Client: My target is an SMI1/KNR4 family protein from Acinetobacter. Its site spans strands, loops and a helical stretch, mixing acidic residues with hydrophobic patches.

Target sequence: MSMKDLTEAFKLILEKLDDADFINGCSDELINKAEQVLDINFPQTYKVFLKKYGAGDIAGQEFYGVIDEDFENSSIPDAIWLTLHDREKYNFPKHLLIISQTSDGYYYVLDCSKMKDEEEGAVYEWEWNPNISKENDTWVEVAKDYGEFILNLIKSSL

Starting minibinder, 72 residues: PPRFPSLPLLPAVRAGFRTNLAIKRVARGLPPGSPRRLALEARVEAGYAVLVPLFWRLRERQAAEEEAYRRQ

Predicted structure:
Amino acid sequence: MSMKDLTEAFKLILEKLDDADFINGCSDELINKAEQVLDINFPQTYKVFLKKYGAGDIAGQEFYGVIDEDFENSSIPDAIWLTLHDREKYNFPKHLLIISQTSDGYYYVLDCSKMKDEEEGAVYEWEWNPNISKENDTWVEVAKDYGEFILNLIKSSL
Amino acid sequence: PPRFPSLPLLPAVRAGFRTNLAIKRVARGLPPGSPRRLALEARVEAGYAVLVPLFWRLRERQAAEEEAYRRQ
Repeated sequence: MSMKDLTEAFKLILEKLDDADFINGCSDELINKAEQVLDINFPQTYKVFLKKYGAGDIAGQEFYGVIDEDFENSSIPDAIWLTLHDREKYNFPKHLLIISQTSDGYYYVLDCSKMKDEEEGAVYEWEWNPNISKENDTWVEVAKDYGEFILNLIKSSL
Repeated sequence: PPRFPSLPLLPAVRAGFRTNLAIKRVARGLPPGSPRRLALEARVEAGYAVLVPLFWRLRERQAAEEEAYRRQ
């Protein structure tokens, strides 16, 4: 199901190439370096996306990913750069990866905590408020895995 | 309706980041240490020096806007 969703998402991207602006697919070596820097293992469908497209947007909807090895001197749509920054400044949880933003500016985050036992992790919408403790933040599951997430996001953006 | 009135300002910053990334990729295709590569790398660094602080300021504004929204 997760890989079927991802395959369908790739078909939709090809049908809508005029609206897409992706950087480049990633090598396995680059993906491994990104995992090492964050000290997490990426879910399988996210790695397949990174290999194919890297990072980019479709009609302004960002798909954060991996651009190159320079994770410290970077910008969006570099997911590694953004996640590292928020770990340092906001104590962002070490098992989460920032993979996109909502239209209201909240994060979509990928839960990488269960990768030792599972191939996929759920995607959550994180409502952020700097005046409220992190224990009061709301986390809404929006997809069971990255494959479902990216398919749904592409459909809503087109 | 959006909670973050300053959020629509992000597209301009995102466009600036995309231009900067394009320059960075051109520079990386050039011989290491060549004068043209060094010039483009300096332009990339100057671009990030402007754009990154602006991006973080917009995120700080969004936090303040959320607080103001919740008070209503």

Consultant: The binder meets that site mainly through two helices. All structures and binding outcomes here are computed, not measured.

Client: Binder F17, in helix 1, touches target S75 and I76. In helix 2, R59 salt-bridges target D86 and hydrogen-bonds to Y107, while binder E66 hydrogen-bonds to target Y106 near E127. Do F17S, R59H and E66M leave affinity intact?

Consultant: No, predicted affinity drops, so the start remains the running best. S17 hydrogen-bonds to target S75 and still touches I76, H59 keeps Y107 but loses D86, and M66 meets Y106 and E127. Lost bulk at 17 may contribute, but no swap is isolated.

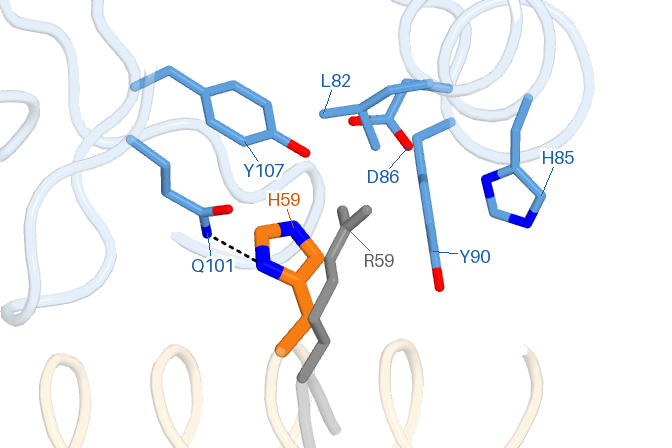
R59H near target D86 and Y107, with the old side chain gray, the new one orange and target residues blue. Each close-up shows one of several predicted models, with close polar atoms joined by dashes; the text counts only contacts that most of the models share.

Client: Binder L21, in helix 1, touches target I67. Does L21F make this a better binder?

Consultant: Yes, a far better one in the predictions. The ring reaches target F22, I23, A55, G56 and P77 as well as I67, and probably fits this largely nonpolar pocket better than leucine does. L21F joins the running best.

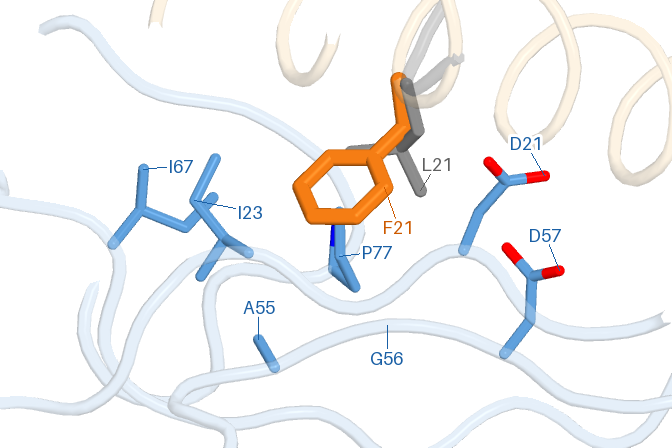
L21F among target I23, A55, G56, I67 and P77, with the old binder laid onto the new pose.

Client: Binder W56, in helix 2, lies against target W81, L82 and H85. Is the W56F variant a weaker or stronger partner?

Consultant: Apparently neither, as modelled. Phenylalanine covers the same residues, suggesting that the larger ring system is dispensable. The running best keeps W56.

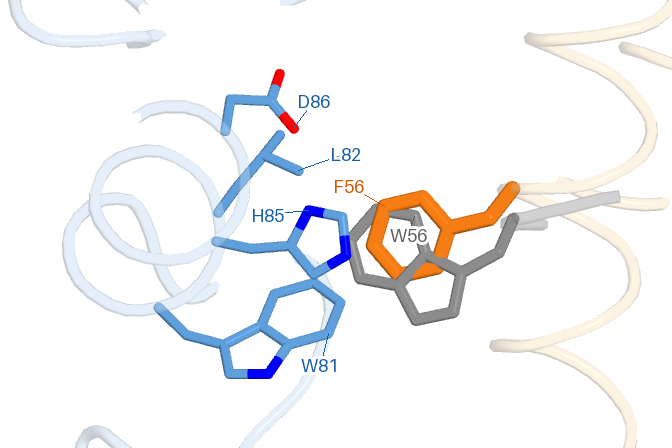
W56F beside target W81, L82 and H85.

Client: Binder F21 sits in its pocket, W56 on the target's W81 patch, and Y48, in helix 2, against target S75. What is the impact of F21H, Y48N and W56F together?

Consultant: Predicted binding strength is essentially unaffected, and the running best stands. H21 touches target I23, I67 and P77 and hydrogen-bonds to the A55 backbone, perhaps offsetting reduced packing. N48 hydrogen-bonds to target S75, and F56 retains the patch.

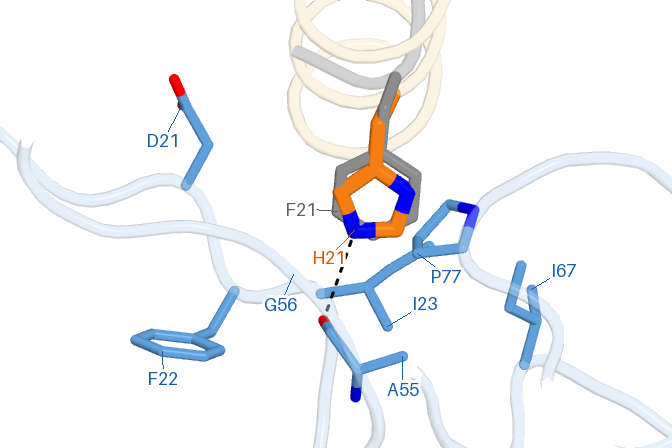
F21H amid target I23, A55, I67 and P77.

Client: Given binder W56's contacts with target W81, L82 and H85, would the W56S variant bind weaker than the running best, or stronger?

Consultant: Weaker, the predictions say, so the swap is dropped. Serine only grazes target H85, K89 and Y90. It is probably too small and polar to cover the hydrophobic surface of W81 and L82.

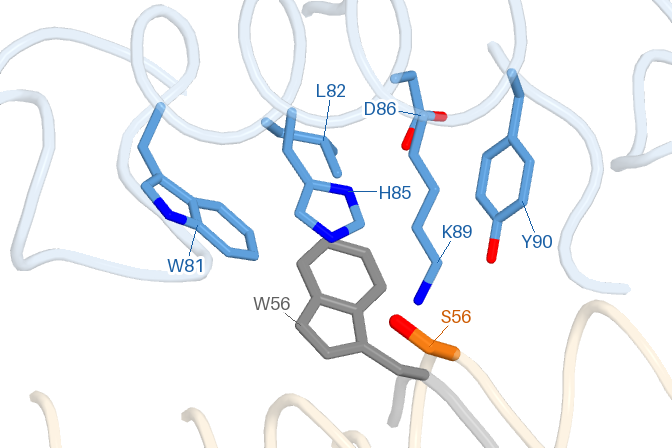
W56S near target W81, L82, H85, K89 and Y90.

Client: Binder R14, in helix 1, salt-bridges target E62 and hydrogen-bonds to the Q101 and T102 backbones. In helix 2, F55 touches target I76, L82 and Q101, while E66 contacts target Y106 and I132 near E127. How would binding shift with R14A, F55M and E66R?

Consultant: It is expected to weaken sharply, so none is kept. A14 has no lasting contact, M55 meets target I76 and W81, and R66 engages target D104, Y106 and E127. Losing R14's charge pairing and backbone bonds is a plausible cause, though the other swaps could share the blame.

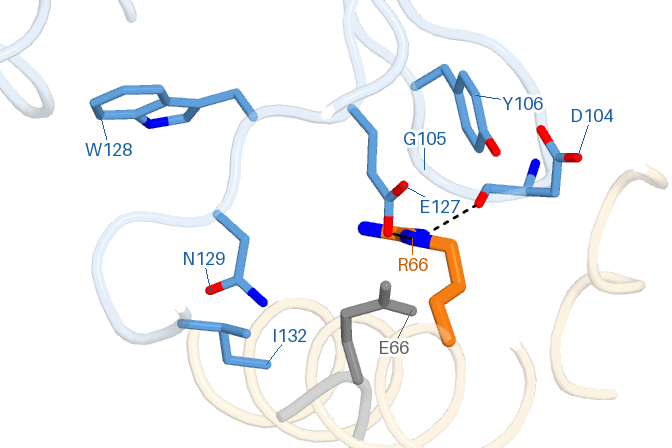
E66R near target D104, Y106 and E127.

Client: Binder F21 contacts target F22, I23, A55, G56, I67 and P77. Does F21M leave affinity intact?

Consultant: Yes, computed affinity holds. Methionine touches target D21, I23 and P77, so a flexible nonpolar chain seems able to stand in for the ring. F21 stays.

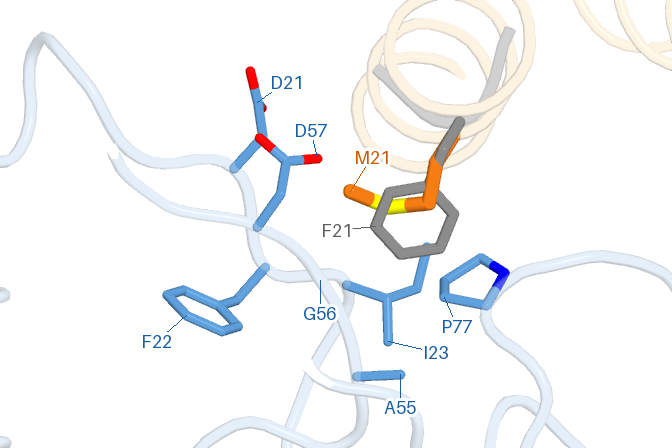
F21M beside target D21, I23 and P77.

Client: Binder P11, in helix 1, has no stable target contact, while Y48 touches target S75 and W56 covers the W81 patch. Do P11R, Y48N and W56F make a better binder?

Consultant: Yes, they are predicted to, and all three enter the running best. R11 salt-bridges target D104 and hydrogen-bonds to the S103 backbone, N48 hydrogen-bonds to target S75, and F56 holds the patch. Arginine suits this acidic loop, and replacing proline might help the helix, but the gain belongs to the combination.

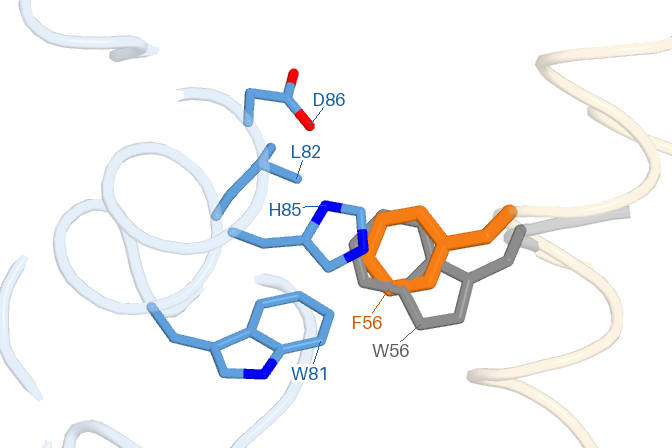
W56F next to target W81, L82, H85 and D86.

Client: Binder R14 engages target E62, Q101 and T102, and F17 touches target S75 and I76. V52, in helix 2, meets target S75 and W81. Is the variant with R14S, F17V and V52I a weaker or stronger partner?

Consultant: Weaker, it appears from the modelling, so it is set aside. S14 merely brushes target I76 and Q101, V17 keeps only I76, and I52 preserves valine's contacts. Suspicion again falls on shortening binder residues 14 and 17, without separating them.

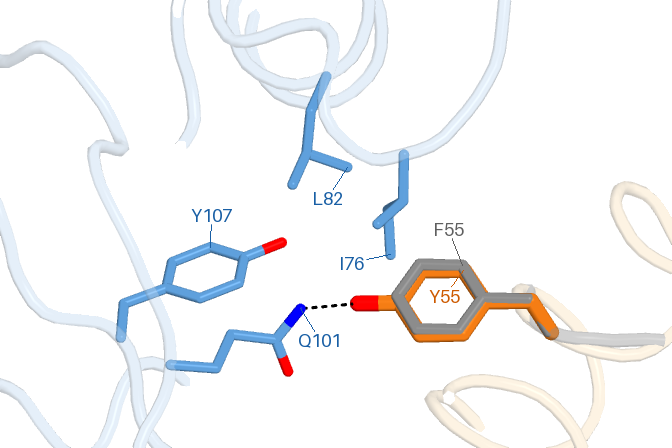
F55Y beside target I76, L82, Q101 and Y107.

Client: Before moving on, there is an F55Y variant that comes ahead of that one, on the same running best. In binder helix 2, V44 makes no steady contact, F55 touches target I76, and E67 skims target K134. What is the impact of V44L, F55Y and E67A?

Consultant: Predicted binding strength is unaffected, and none is kept. Y55 retains target I76 and hydrogen-bonds to Q101, while L44 and A67 have no lasting partners. The new bond may only replace one to water.

Client: Also ahead of it comes E66R alone. Binder E66 sits near the like charge of target E127. Would that variant bind weaker than the running best, or stronger?

Consultant: Probably neither; they are computed as roughly equal, so E66 stays. R66 salt-bridges target E127, touches Y106 and hydrogen-bonds to the D104 backbone. These contacts look favorable and do not explain the absent gain.

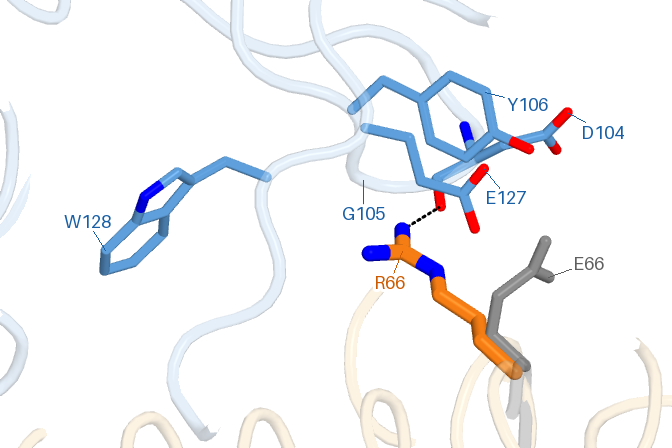
E66R beside target D104, Y106 and E127.

Client: So the variant with R14S, F17V and V52I faces an unchanged running best?

Consultant: Yes, and after its predicted loss the binder still carries R14, F17 and V52.

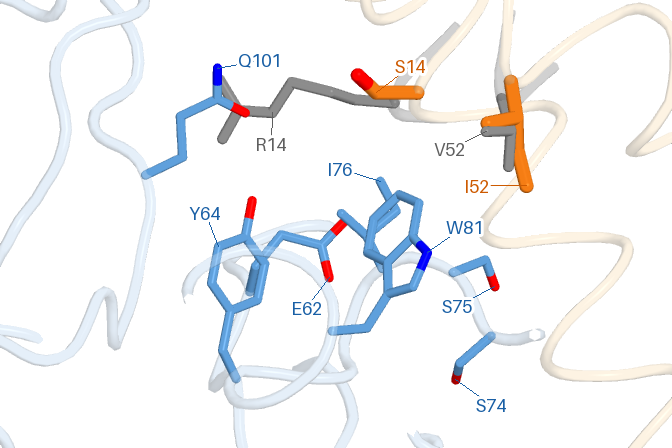
R14S and V52I near target E62, S75, I76, W81 and Q101.

Client: Binder R11 pairs with target D104 and the S103 backbone. How would binding shift with R11A?

Consultant: It is not expected to shift, although alanine loses both contacts. Those bonds therefore seem unnecessary for the earlier gain. Removing proline, or the accompanying swaps, may matter more. R11 stays.

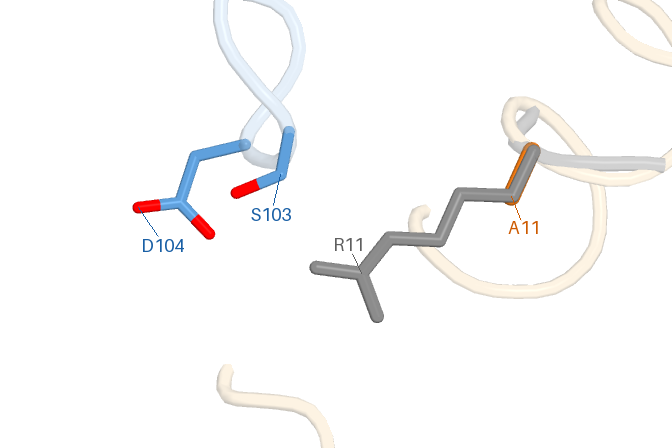
R11A beside target S103 and D104.

Client: Binder F56 rests on target W81, L82 and H85. Does F56M leave affinity intact?

Consultant: Yes, modelled affinity is intact. Methionine still reaches target W81 and H85, suggesting that nonpolar bulk matters more here than aromaticity. F56 stays.

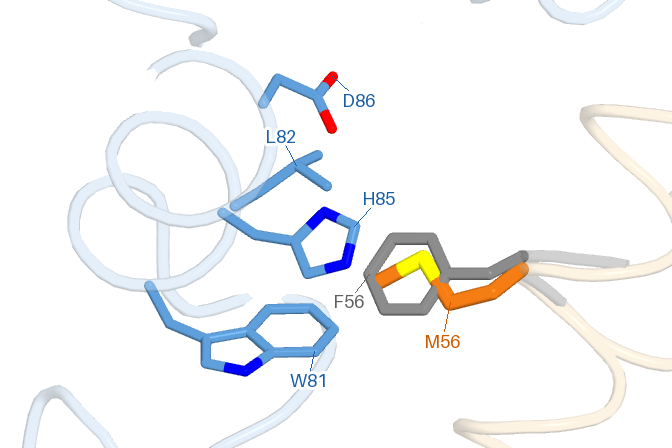
F56M near target W81, L82 and H85.

Client: Binder R59 bonds to target D86 and Y107. Farther along helix 2, E66 lies near target E127, which binder R70 salt-bridges close to target K134. Do R59I, E66K and R70Y make a better binder?

Consultant: No, it is predicted to be no different, and none is kept. I59 loses steady contact, K66 salt-bridges target E127, and Y70 hydrogen-bonds to it. Either R59's bonds are dispensable or the other swaps compensate.

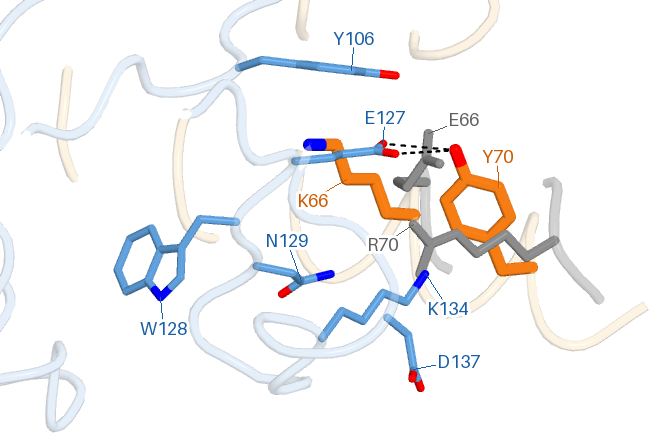
R70Y and E66K near target Y106, E127 and K134.

Client: In binder helix 1, L7 touches target D104, F21 fills its pocket, and A22 touches target D21. Is the variant with L7I, F21I and A22F a weaker or stronger partner?

Consultant: Apparently neither, by computation, so the running best stands. Binder I7 and F22 keep their predecessors' partners, while I21 touches only target P77. The contacts do not explain why isoleucine is tolerated here when leucine fares so much worse than phenylalanine.

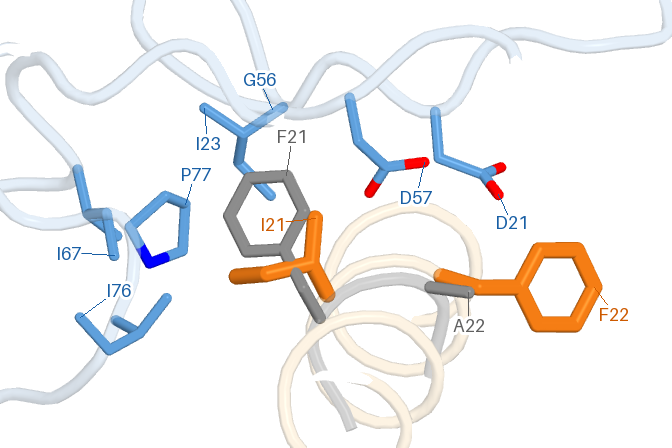
F21I and A22F near target D21, I23, I67 and P77.

Client: In binder helix 2, V52 touches target S75 and W81, E60 hydrogen-bonds to target Y90, and Q62 to the target's D104 backbone. What is the impact of V52M, E60V and Q62N?

Consultant: Predicted binding strength decreases, so these are dropped. M52 keeps the same partners, V60 leans on target Y90 and P130, and N62 only skims target N131 and I132. The lost hydrogen bonds may be responsible, but no single swap can be blamed.

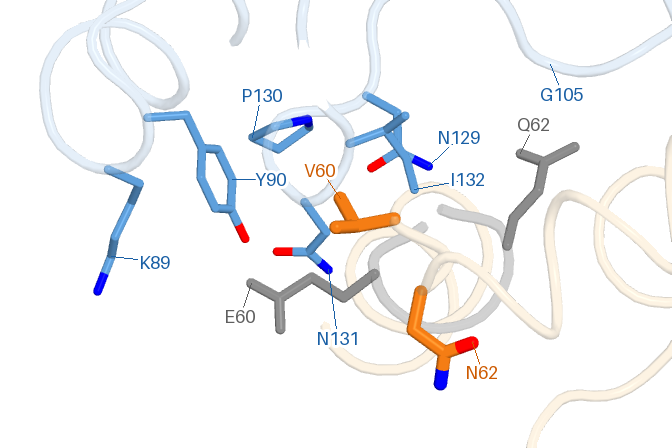
E60V and Q62N near target Y90, P130, N131 and I132.

Client: Binder F4, in the opening loop, has no stable target contact. Would the F4Y variant bind weaker than the running best, or stronger?

Consultant: Probably neither; the predictions are roughly equal. Tyrosine just grazes target Y106, likely too lightly to matter. F4 stays.

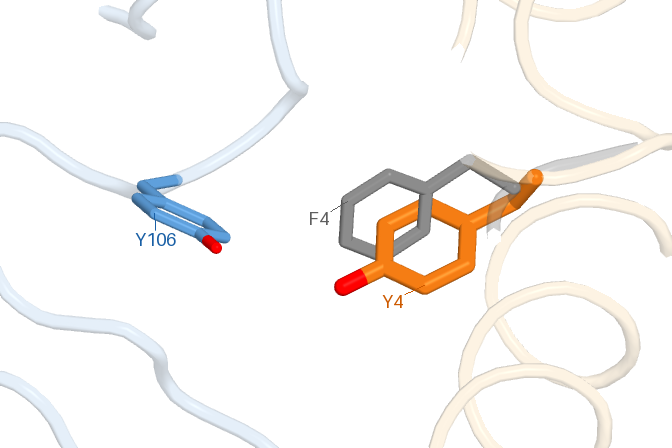
F4Y near target Y106.

Client: Which design is best overall?

Consultant: The one carrying P11R, L21F, Y48N and W56F. It has a confidently modelled interface and is predicted to bind far better than the start.

Its sequence: PPRFPSLPLLRAVRAGFRTNFAIKRVARGLPPGSPRRLALEARVEAGNAVLVPLFFRLRERQAAEEEAYRRQ

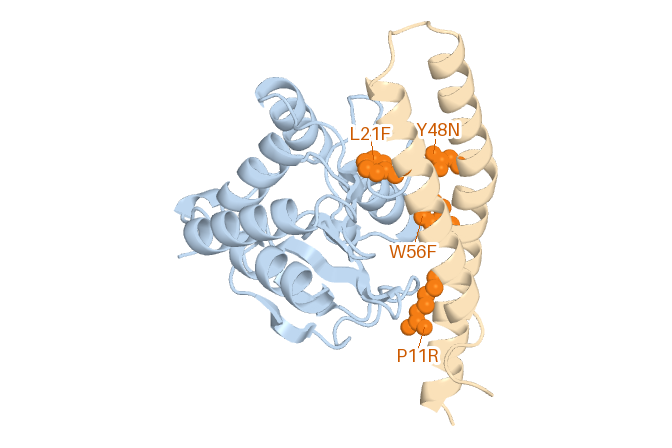
The whole final complex, with the target pale blue, the binder pale orange and side chains that differ from the start as orange spheres.

Client: What does this target want from a binder?

Consultant: The predictions favor two well-covered hydrophobic patches. At binder position 21, facing target I23, I67 and P77, phenylalanine far outdoes leucine. Methionine does about as well as phenylalanine, as do histidine and isoleucine alongside other swaps. At binder position 56, facing target W81 and H85, tryptophan, phenylalanine or methionine serves, while serine is best avoided.

Less certainly, since the evidence comes from combined swaps, they favor keeping binder R14 against target E62 and the nearby backbone, a large side chain at 17 over target I76, and the hydrogen bonds of binder E60 and Q62. Avoiding proline at 11 may also help. Extra salt bridges from binder positions 11 and 66 bring no clear predicted benefit alone, so a new contact should not be mistaken for a gain.